The target is the NTP pyrophosphohydrolase MazG putative catalytic core domain-containing protein, from bacteria.

Target sequence: MAVEVRDELSLALKIAGFSADTASLPMHLSEIEEEASTVLDLFTVLRSHAYRGDASATQETLAELAIALEHLLHHVNEALPGLQKELDIEPE

Starting minibinder sequence: SKAIKDLVKNLKLLVKLLKGMIKVIKEYLKKQNNMSDEQAEEARKDLVDIFDEIVEIFEEKDPDEIKKRYKKAKKELEKIMKKLNQ

The two are predicted to dock like this:
């Protein structure tokens, strides 16, 4: 789950000395975690509706899930350039 | 540095999976009115099955297993897309 990765990343960033220009990274990671939690909650609801054969509820949940996935994708895409920049500054 | 590198790799895989998931859902929603009840029910179950498998990728810690599961999930998403486009 993304939560465990966030905690390890915070520790690794501190050890690696990333601090000055990473102020927005914790917020983007937090937003990713929140949207991922929303996606997982919607998936749980989706499974329940589909298992019961409730076509209308399943379709409605799929529409909500698409929106949540787009939100998550947005936050991931916002985090990537900052992370790439950190890699480009630090030798591989 | 390794943690950042691994995070970037995981986020790039997530981007590809999210795009695939969104694409399949949108195609299903676009086409569901032209499906029989049986076809639509099968498509909904296919979506649940692949999403269940994708969630397991995010719980996996072994990089080789993540890559293997990602490749499988990608192929399954493509299969569902072909089925929806028939």
């Amino acid at each position: 789950m993304a939560v465990e990765v966030r905690d390890e990343l915070s520790l690794a960033l501190k050890i690696a000395g990333f601090s000055a220009d990473t102020a927005s990274l914790p917020m983007h990671l937090s937003e990713i975690e929140e949207e991922a939690s929303t996606v997982l909650d919607l998936f749980t609801v989706l499974r329940s509706h589909a298992y019961r054969g409730d076509a209308s509820a399943t379709q409605e949940t799929l529409a909500e899930l698409a929106i949540a996935l787009e939100h998550l994708l947005h936050h991931v895409n916002e985090a990537l350039p900052g992370l790439q920049k950190e890699l480009d500054i630090e030798p591989e | 540095s390794k943690a950042i590198k691994d995070l970037v790799k995981n986020l790039k895989l997530l981007v590809k999976l999210l795009k695939g998931m969104i694409k399949v859902i949108k195609e299903y929603l676009k086409k569901q009115n032209n499906m029989s009840d049986e076809q639509a029910e099968e498509a909904r179950k296919d979506l649940v099955d692949i999403f269940d498998e994708i969630v397991e990728i995010f719980e996996e810690k072994d990089p080789d297993e993540i890559k293997k599961r990602y490749k499988k999930a990608k192929k399954e998403l493509e299969k569902i897309m072909k089925k929806l486009n028939q």

Every structure and outcome here reflects a computed view of the interface, not a measurement at the bench.

## Trial 1: K5R/K45D

The K5R/K45D variant is predicted to bind the target better than the starting design. On binder helix 1, R5 packs against target L87 just as the lysine does. Position 45, on helix 2, has no steady target contact as either lysine or aspartate, and binder V48 loses touch with target R47. The contacts do not explain the gain, and neither change can be credited alone. This variant becomes the incumbent.

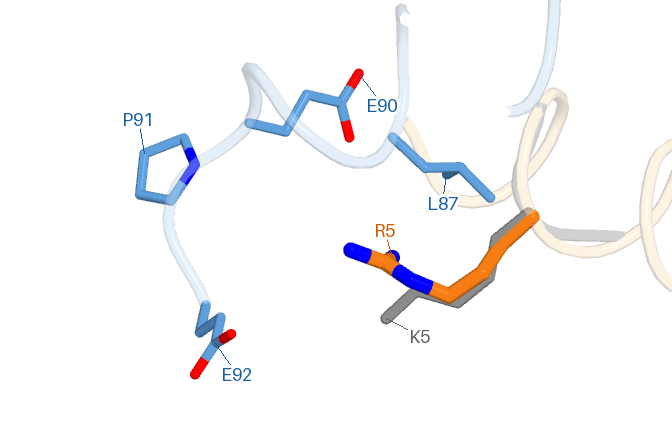
K5R near target L87, E90, P91 and E92, with the old side chain in gray, the new one in orange and target residues in blue. Dashes in these pictures mark polar contacts in a single prediction; the text follows the consensus of the predictions, so the two can differ.

## Trial 2: V15L/D52R

Set against the incumbent, V15L/D52R is a far weaker predicted binder. In the incumbent, V15 on helix 1 rests on target L73 and V76, while D52 on helix 2 lies against target F43 and forms a salt bridge with target R47. The variant cannot be placed on the target with confidence, so its contacts are unknown. Repulsion between the new arginine and R47 is a plausible cause, but V15L may contribute. Both changes are dropped.

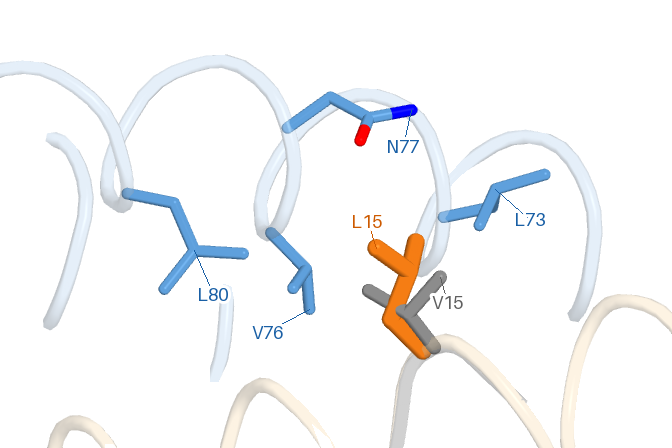
V15L near target L73, V76, N77 and L80.

## Trial 3: I4L

What I4L does is boost predicted binding. Near the start of helix 1, the isoleucine touches target A16, F18, E86 and L87, whereas the leucine keeps only E86 and L87. Farther along, binder L29 replaces binder Y28 against target Q59, and binder V48 regains target R47. Leucine suits a helix better than β-branched isoleucine, so the benefit may come from a better-seated helix end. I4L is carried into the incumbent.

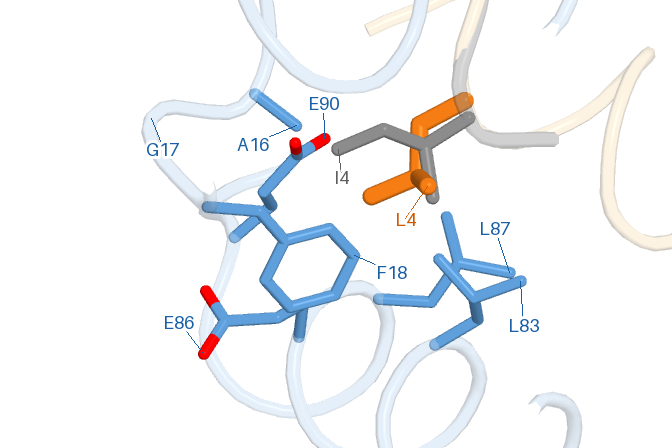
I4L among target A16, F18, L83, E86 and L87.

## Trial 4: L4F

L4F, at the same position, disfavors binding in the prediction. The phenylalanine retains target E86 and L87 and also reaches L83. Added contact is evidently not enough, and a rigid ring may fit this spot less comfortably than leucine does. L4 stays.

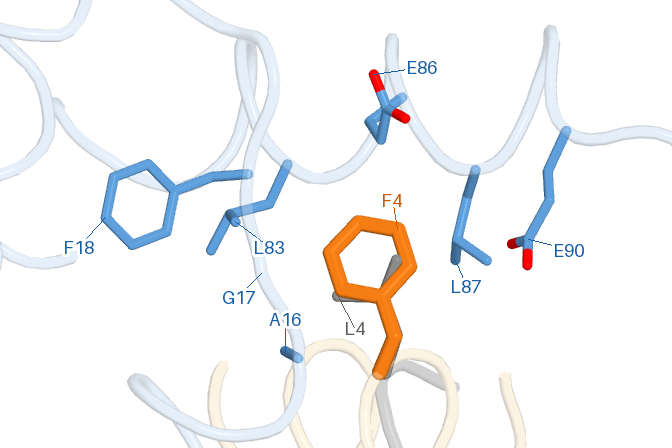
L4F among target F18, L83, E86 and L87.

## Trial 5: Y28I/R44Y

The Y28I/R44Y variant is expected to lose affinity. Binder position 28 touches target L62 with either side chain. On helix 2, R44 lies against target A55 and T58, while Y44 keeps T58 and leans on L46, A50 and L62.

The pose shifts as well. Binder F51 leaves target L46 for V39 and L40, binder V48 meets target F43, and binder M21 and L47 lose target L69 and L62, respectively. The new ring may push the helices out of their hydrophobic fit, though Y28I could share the blame. Neither is kept.

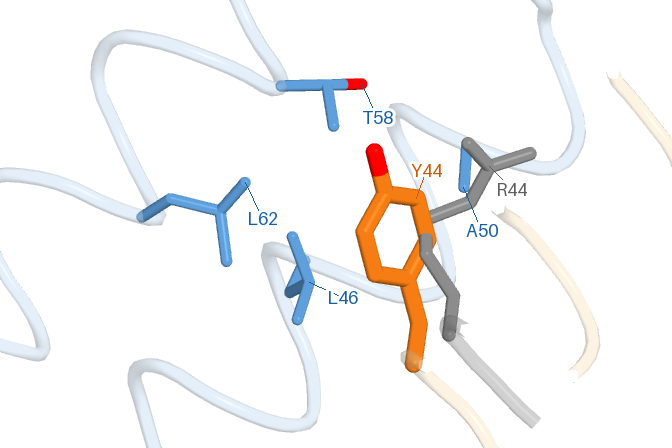
R44Y near target L46, A50, T58 and L62, with the old binder laid onto the new pose.

## Trial 6: D52N

The binder is changed by D52N, with no net effect on predicted binding. The salt bridge to target R47 becomes a hydrogen bond, and the asparagine also rests on target F43. Binder V48 loses R47. A neutral polar partner appears to serve this arginine about as well as a charged one. The incumbent keeps D52.

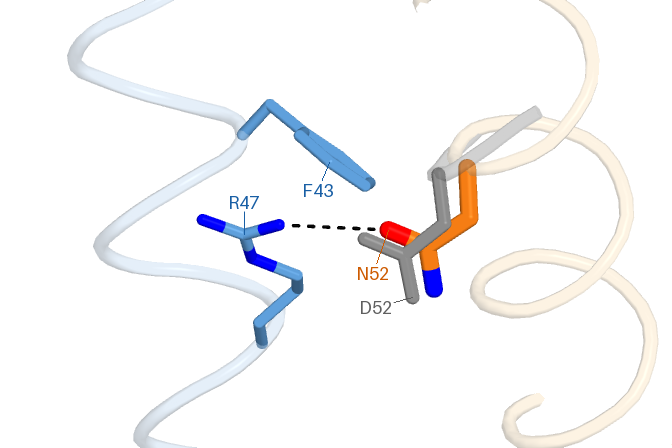
D52N beside target F43 and R47.

## Trial 7: S1R

S1R is predicted to leave the binder far less able to bind. At the binder's N-terminus, the serine only grazes target E90, and the arginine only grazes target L87. Binder V48 picks up target F43. Such small differences do not account for so large a loss. Serine often caps the start of a helix, where positive charge is unfavorable, but that explanation is conjecture. S1 stays.

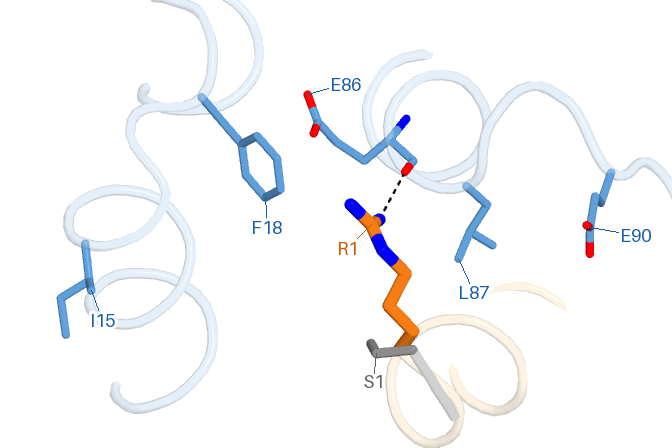
S1R near target F18, E86, L87 and E90.

## Trial 8: L7E/V8I

Compared with the incumbent, L7E/V8I is a much weaker binder in the model. L7, on helix 1, packs against target L9 and L83. The glutamate gives these up, touches target A12 and sits close to the like charge of target E8. Binder I8 keeps the valine's partners, target L83 and L87.

Elsewhere, binder L4, L18 and I25 lose target E86, L73 and L65, respectively, despite new contacts from binder K12 and F51. Putting an acid into a hydrophobic site near another acid is the likelier problem, although it is not tested alone. Both changes are dropped.

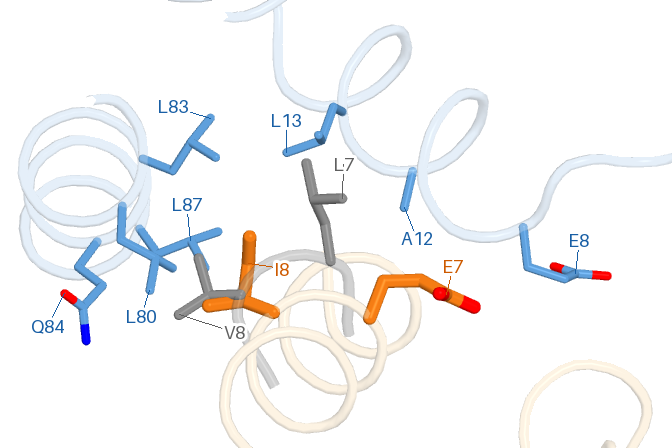
L7E and V8I near target E8, A12, L83 and L87.

## Trial 9: D52E

D52E leaves predicted binding essentially as it is. The longer acid preserves the salt bridge to target R47 and adds packing against target F43. With aspartate, asparagine and glutamate all comparable, this position seems to need compatibility with R47 more than an exact length. The incumbent stands.

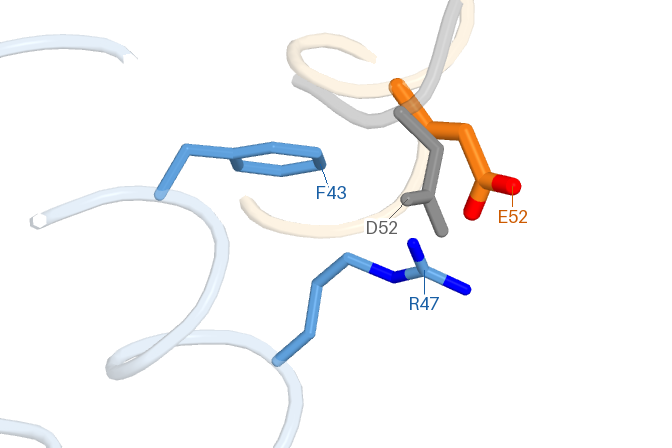
D52E beside target F43 and R47.

## Trial 10: L7Q/I25L

L7Q/I25L strongly disfavors predicted binding. Binder Q7 leaves target L9 and L83 for V5, while binder L25 keeps the isoleucine's partners, target L62, L65 and A66. Binder L11 comes off target L80, binder K12 trades its hydrogen bond to target Q84 for packing, and binder Y28 displaces L29 at target Q59.

Glutamine is uncharged, so this result and trial 8 together suggest that losing hydrophobic character at position 7 is costly, though both trials include a second change. Neither L7Q nor I25L is kept.

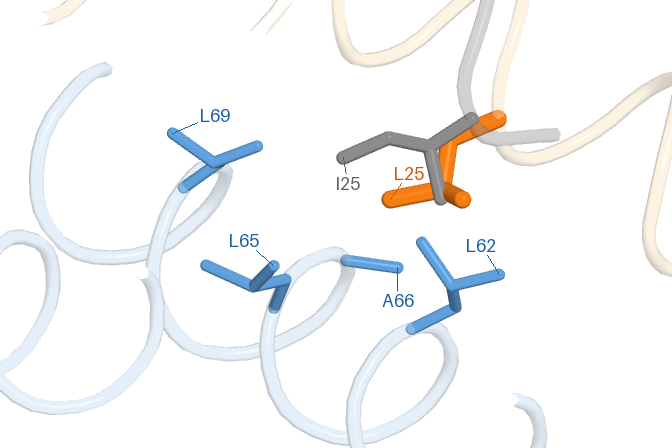
I25L against target L62, L65, A66 and L69.

## Trial 11: A3E/V15R

The A3E/V15R variant is expected to gain affinity. Binder position 3 has no steady target contact before or after. R15 keeps target L73 and exchanges V76 for L80. Binder L14 now covers V76, and binder F58 gains target L40.

The arginine's aliphatic stem can presumably lie across the leucines with its charge exposed, and glutamate may stabilize the helix's first turn, but the two effects cannot be separated. Room for arginine at position 15 also points toward D52R as the trouble in trial 2. This variant becomes the incumbent.

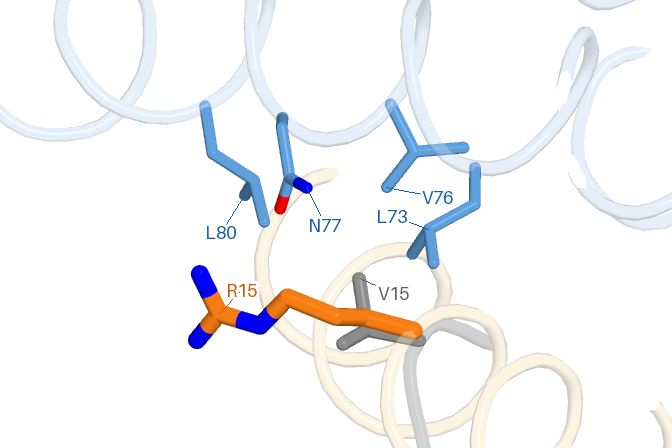
V15R near target L73, V76, N77 and L80.

## Trial 12: E59Y

The binder receives E59Y, and computed binding is about the same. At the end of helix 2, the glutamate only brushes target M1 and E4, whereas the tyrosine packs on target V3 and L40. Binder L29 gains target L62, and binder L14 loses target V76. Extra packing at this edge seems to add little, and it is not adopted.

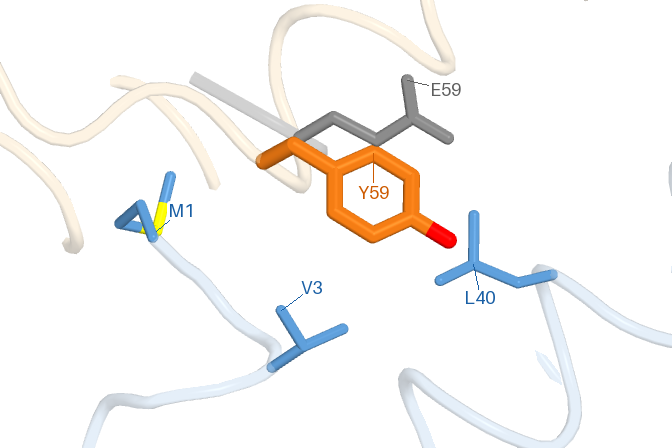
E59Y near target M1, V3 and L40.

## Trial 13: L7F/E78D

The L7F/E78D variant is predicted to bind as well as the incumbent. Binder F7 retains target L83 and extends to target L29. Position 78, on helix 3, makes no steady target contact with either acid. As in the previous trial, binder L29 gains target L62 and binder L14 loses target V76. The result fits a need for a hydrophobic residue at position 7, with some latitude in shape. The incumbent stands.

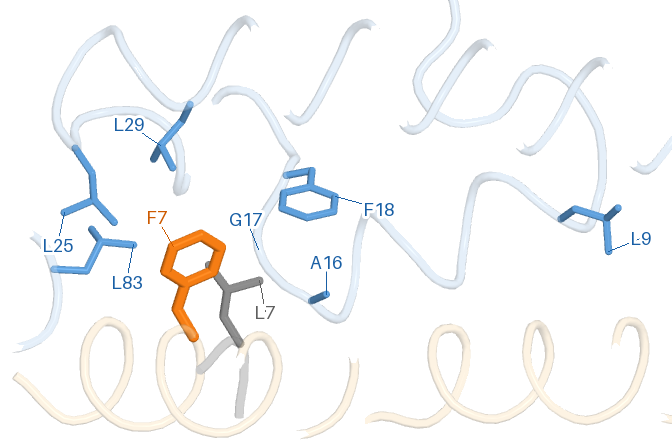
L7F among target L9, F18, L29 and L83.

## Trial 14: Y28F

Against the incumbent, Y28F is an equivalent binder in the prediction. Removing the hydroxyl removes a hydrogen bond to target Q59, while the ring stays on target L62. Binder L14 again slips off target V76. The hydrogen bond appears dispensable, perhaps because water can replace it. Y28 is retained.

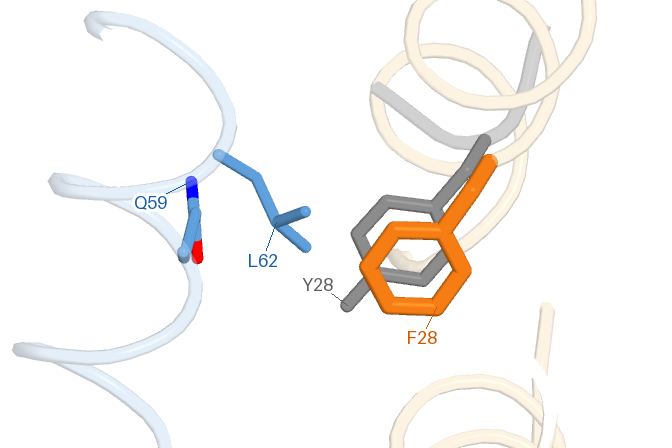
Y28F beside target Q59 and L62.

## Trial 15: L29I/E60F

The effect of L29I/E60F is to reduce predicted binding. Late in helix 1, I29 keeps target A63 but swaps Q59 for L62. In the loop after helix 2, E60 has no steady target contact, and F60 merely skims target V5. Binder I25 loses target A66, and binder L14 loses target V76. Either β-branching at 29 or a poorly buried ring at 60 could be responsible. Both changes are dropped.

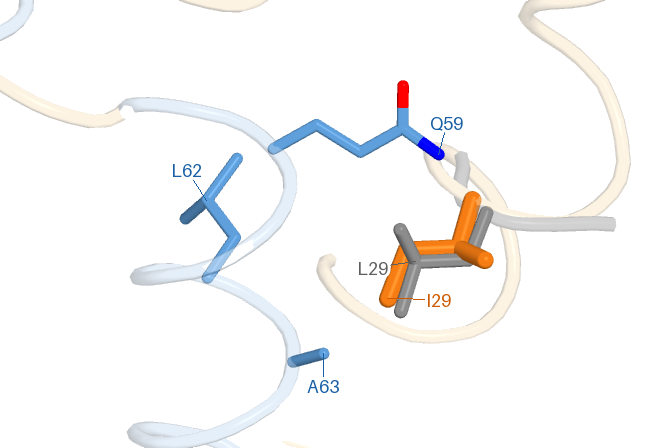
L29I near target Q59, L62 and A63.

## Trial 16: Y28F/L29I

Y28F/L29I has a neutral influence on modelled binding. Binder F28 stays on target L62 and I29 on target A63, but both let go of target Q59, and binder L14 loses target V76. Since L29I is tolerated here, E60F becomes the likelier cause of the loss in trial 15. The incumbent is unchanged.

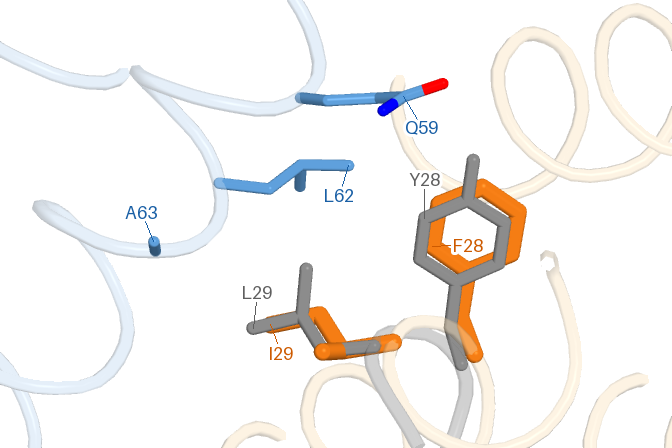
Y28F and L29I near target Q59, L62 and A63.

## Trial 17: M21L

The M21L variant is expected to keep the incumbent's affinity. In the middle of helix 1, methionine spans target F43 and L69, while the shorter leucine reaches only L69. Binder I25 loses target L65 and A66, and binder L7 gains target V5. Hydrophobic cover of L69 may be enough here. M21 stays.

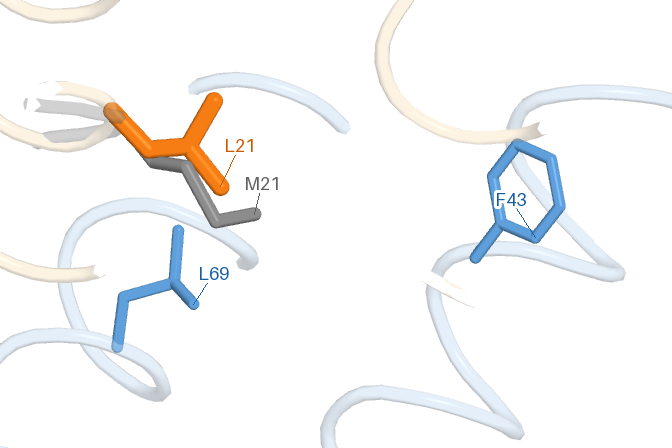
M21L beside target F43 and L69.

## Trial 18: L7F/I54M

With L7F/I54M, the computed outcome is no net change in binding. Binder F7 keeps target L83 and this time adds F18. On helix 2, I54 has no steady target contact, but M54 reaches target V39. Binder L11 and F51 gain target I32 and L69, while binder L14, M21 and I25 lose target V76, L69 and L65, respectively. The hydrophobic packing seems to be redistributed without improving, and neither change is kept.

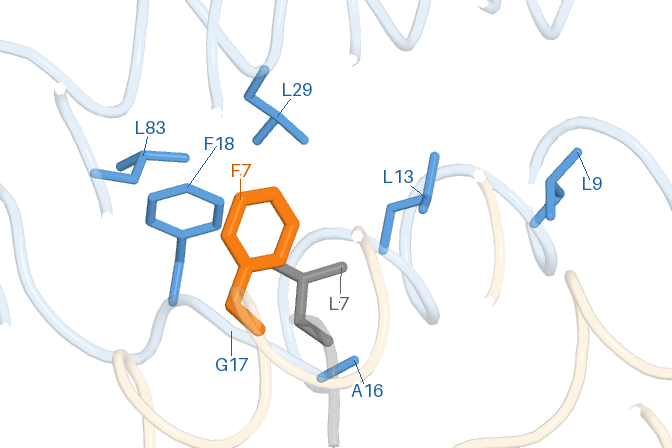
L7F among target L9, L13, F18 and L83.

## Trial 19: K61N

K61N is predicted to leave the binder just as able to bind. In the loop after helix 2, the lysine lies against target E4. The asparagine instead packs on target M1 and hydrogen-bonds to its backbone. Binder L14 loses target V76, a contact that repeatedly goes missing at no apparent cost. One peripheral interaction seems as good as another here, and K61 stays.

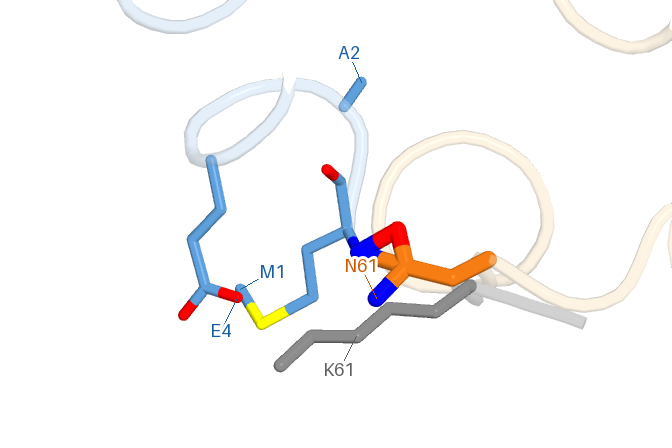
K61N near target M1, A2 and E4.

## The resulting design

The best design is the incumbent from trial 11, carrying A3E/I4L/K5R/V15R/K45D. Its predicted binding is far better than that of the starting design, and its interface is modelled with confidence.

Final sequence: SKELRDLVKNLKLLRKLLKGMIKVIKEYLKKQNNMSDEQAEEARDDLVDIFDEIVEIFEEKDPDEIKKRYKKAKKELEKIMKKLNQ

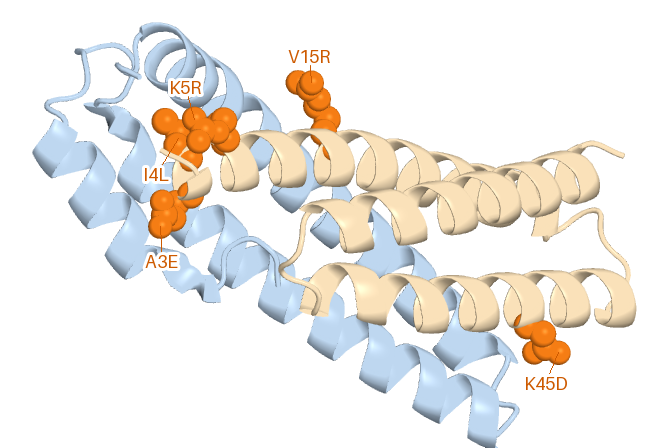
The whole final complex, with the target in pale blue, the binder in pale orange and side chains that differ from the start as orange spheres.

## What this target wants

The predictions favor a long hydrophobic face on binder helix 1. L4, L7 and V8 cover target L83 and L87, L11 and L18 meet the stretch from target L72 to L80, and M21, I22, I25, Y28 and L29 continue along target L69 to L62. On binder helix 2, L47, V48, F51, V55 and F58 cover target L40, F43, L46, L62 and L65. Binder K26 and D52 form salt bridges with target E70 and R47. Many of these positions are never varied, so their importance is inferred from structure.

Leucine is favored over isoleucine or phenylalanine at binder position 4. Position 7 appears to need a hydrophobic side chain, either leucine or phenylalanine. Position 15 accommodates arginine, 21 methionine or leucine, 28 tyrosine or phenylalanine, and 52 an acid or asparagine.

The predictions argue against arginine at binder position 1. On the less direct evidence of paired changes, they also disfavor polar residues at 7, positive charge at 52, and aromatic rings at 44 or 60. Extra contacts alone, whether at position 4 or near the target's N-terminus, bring no predicted gain.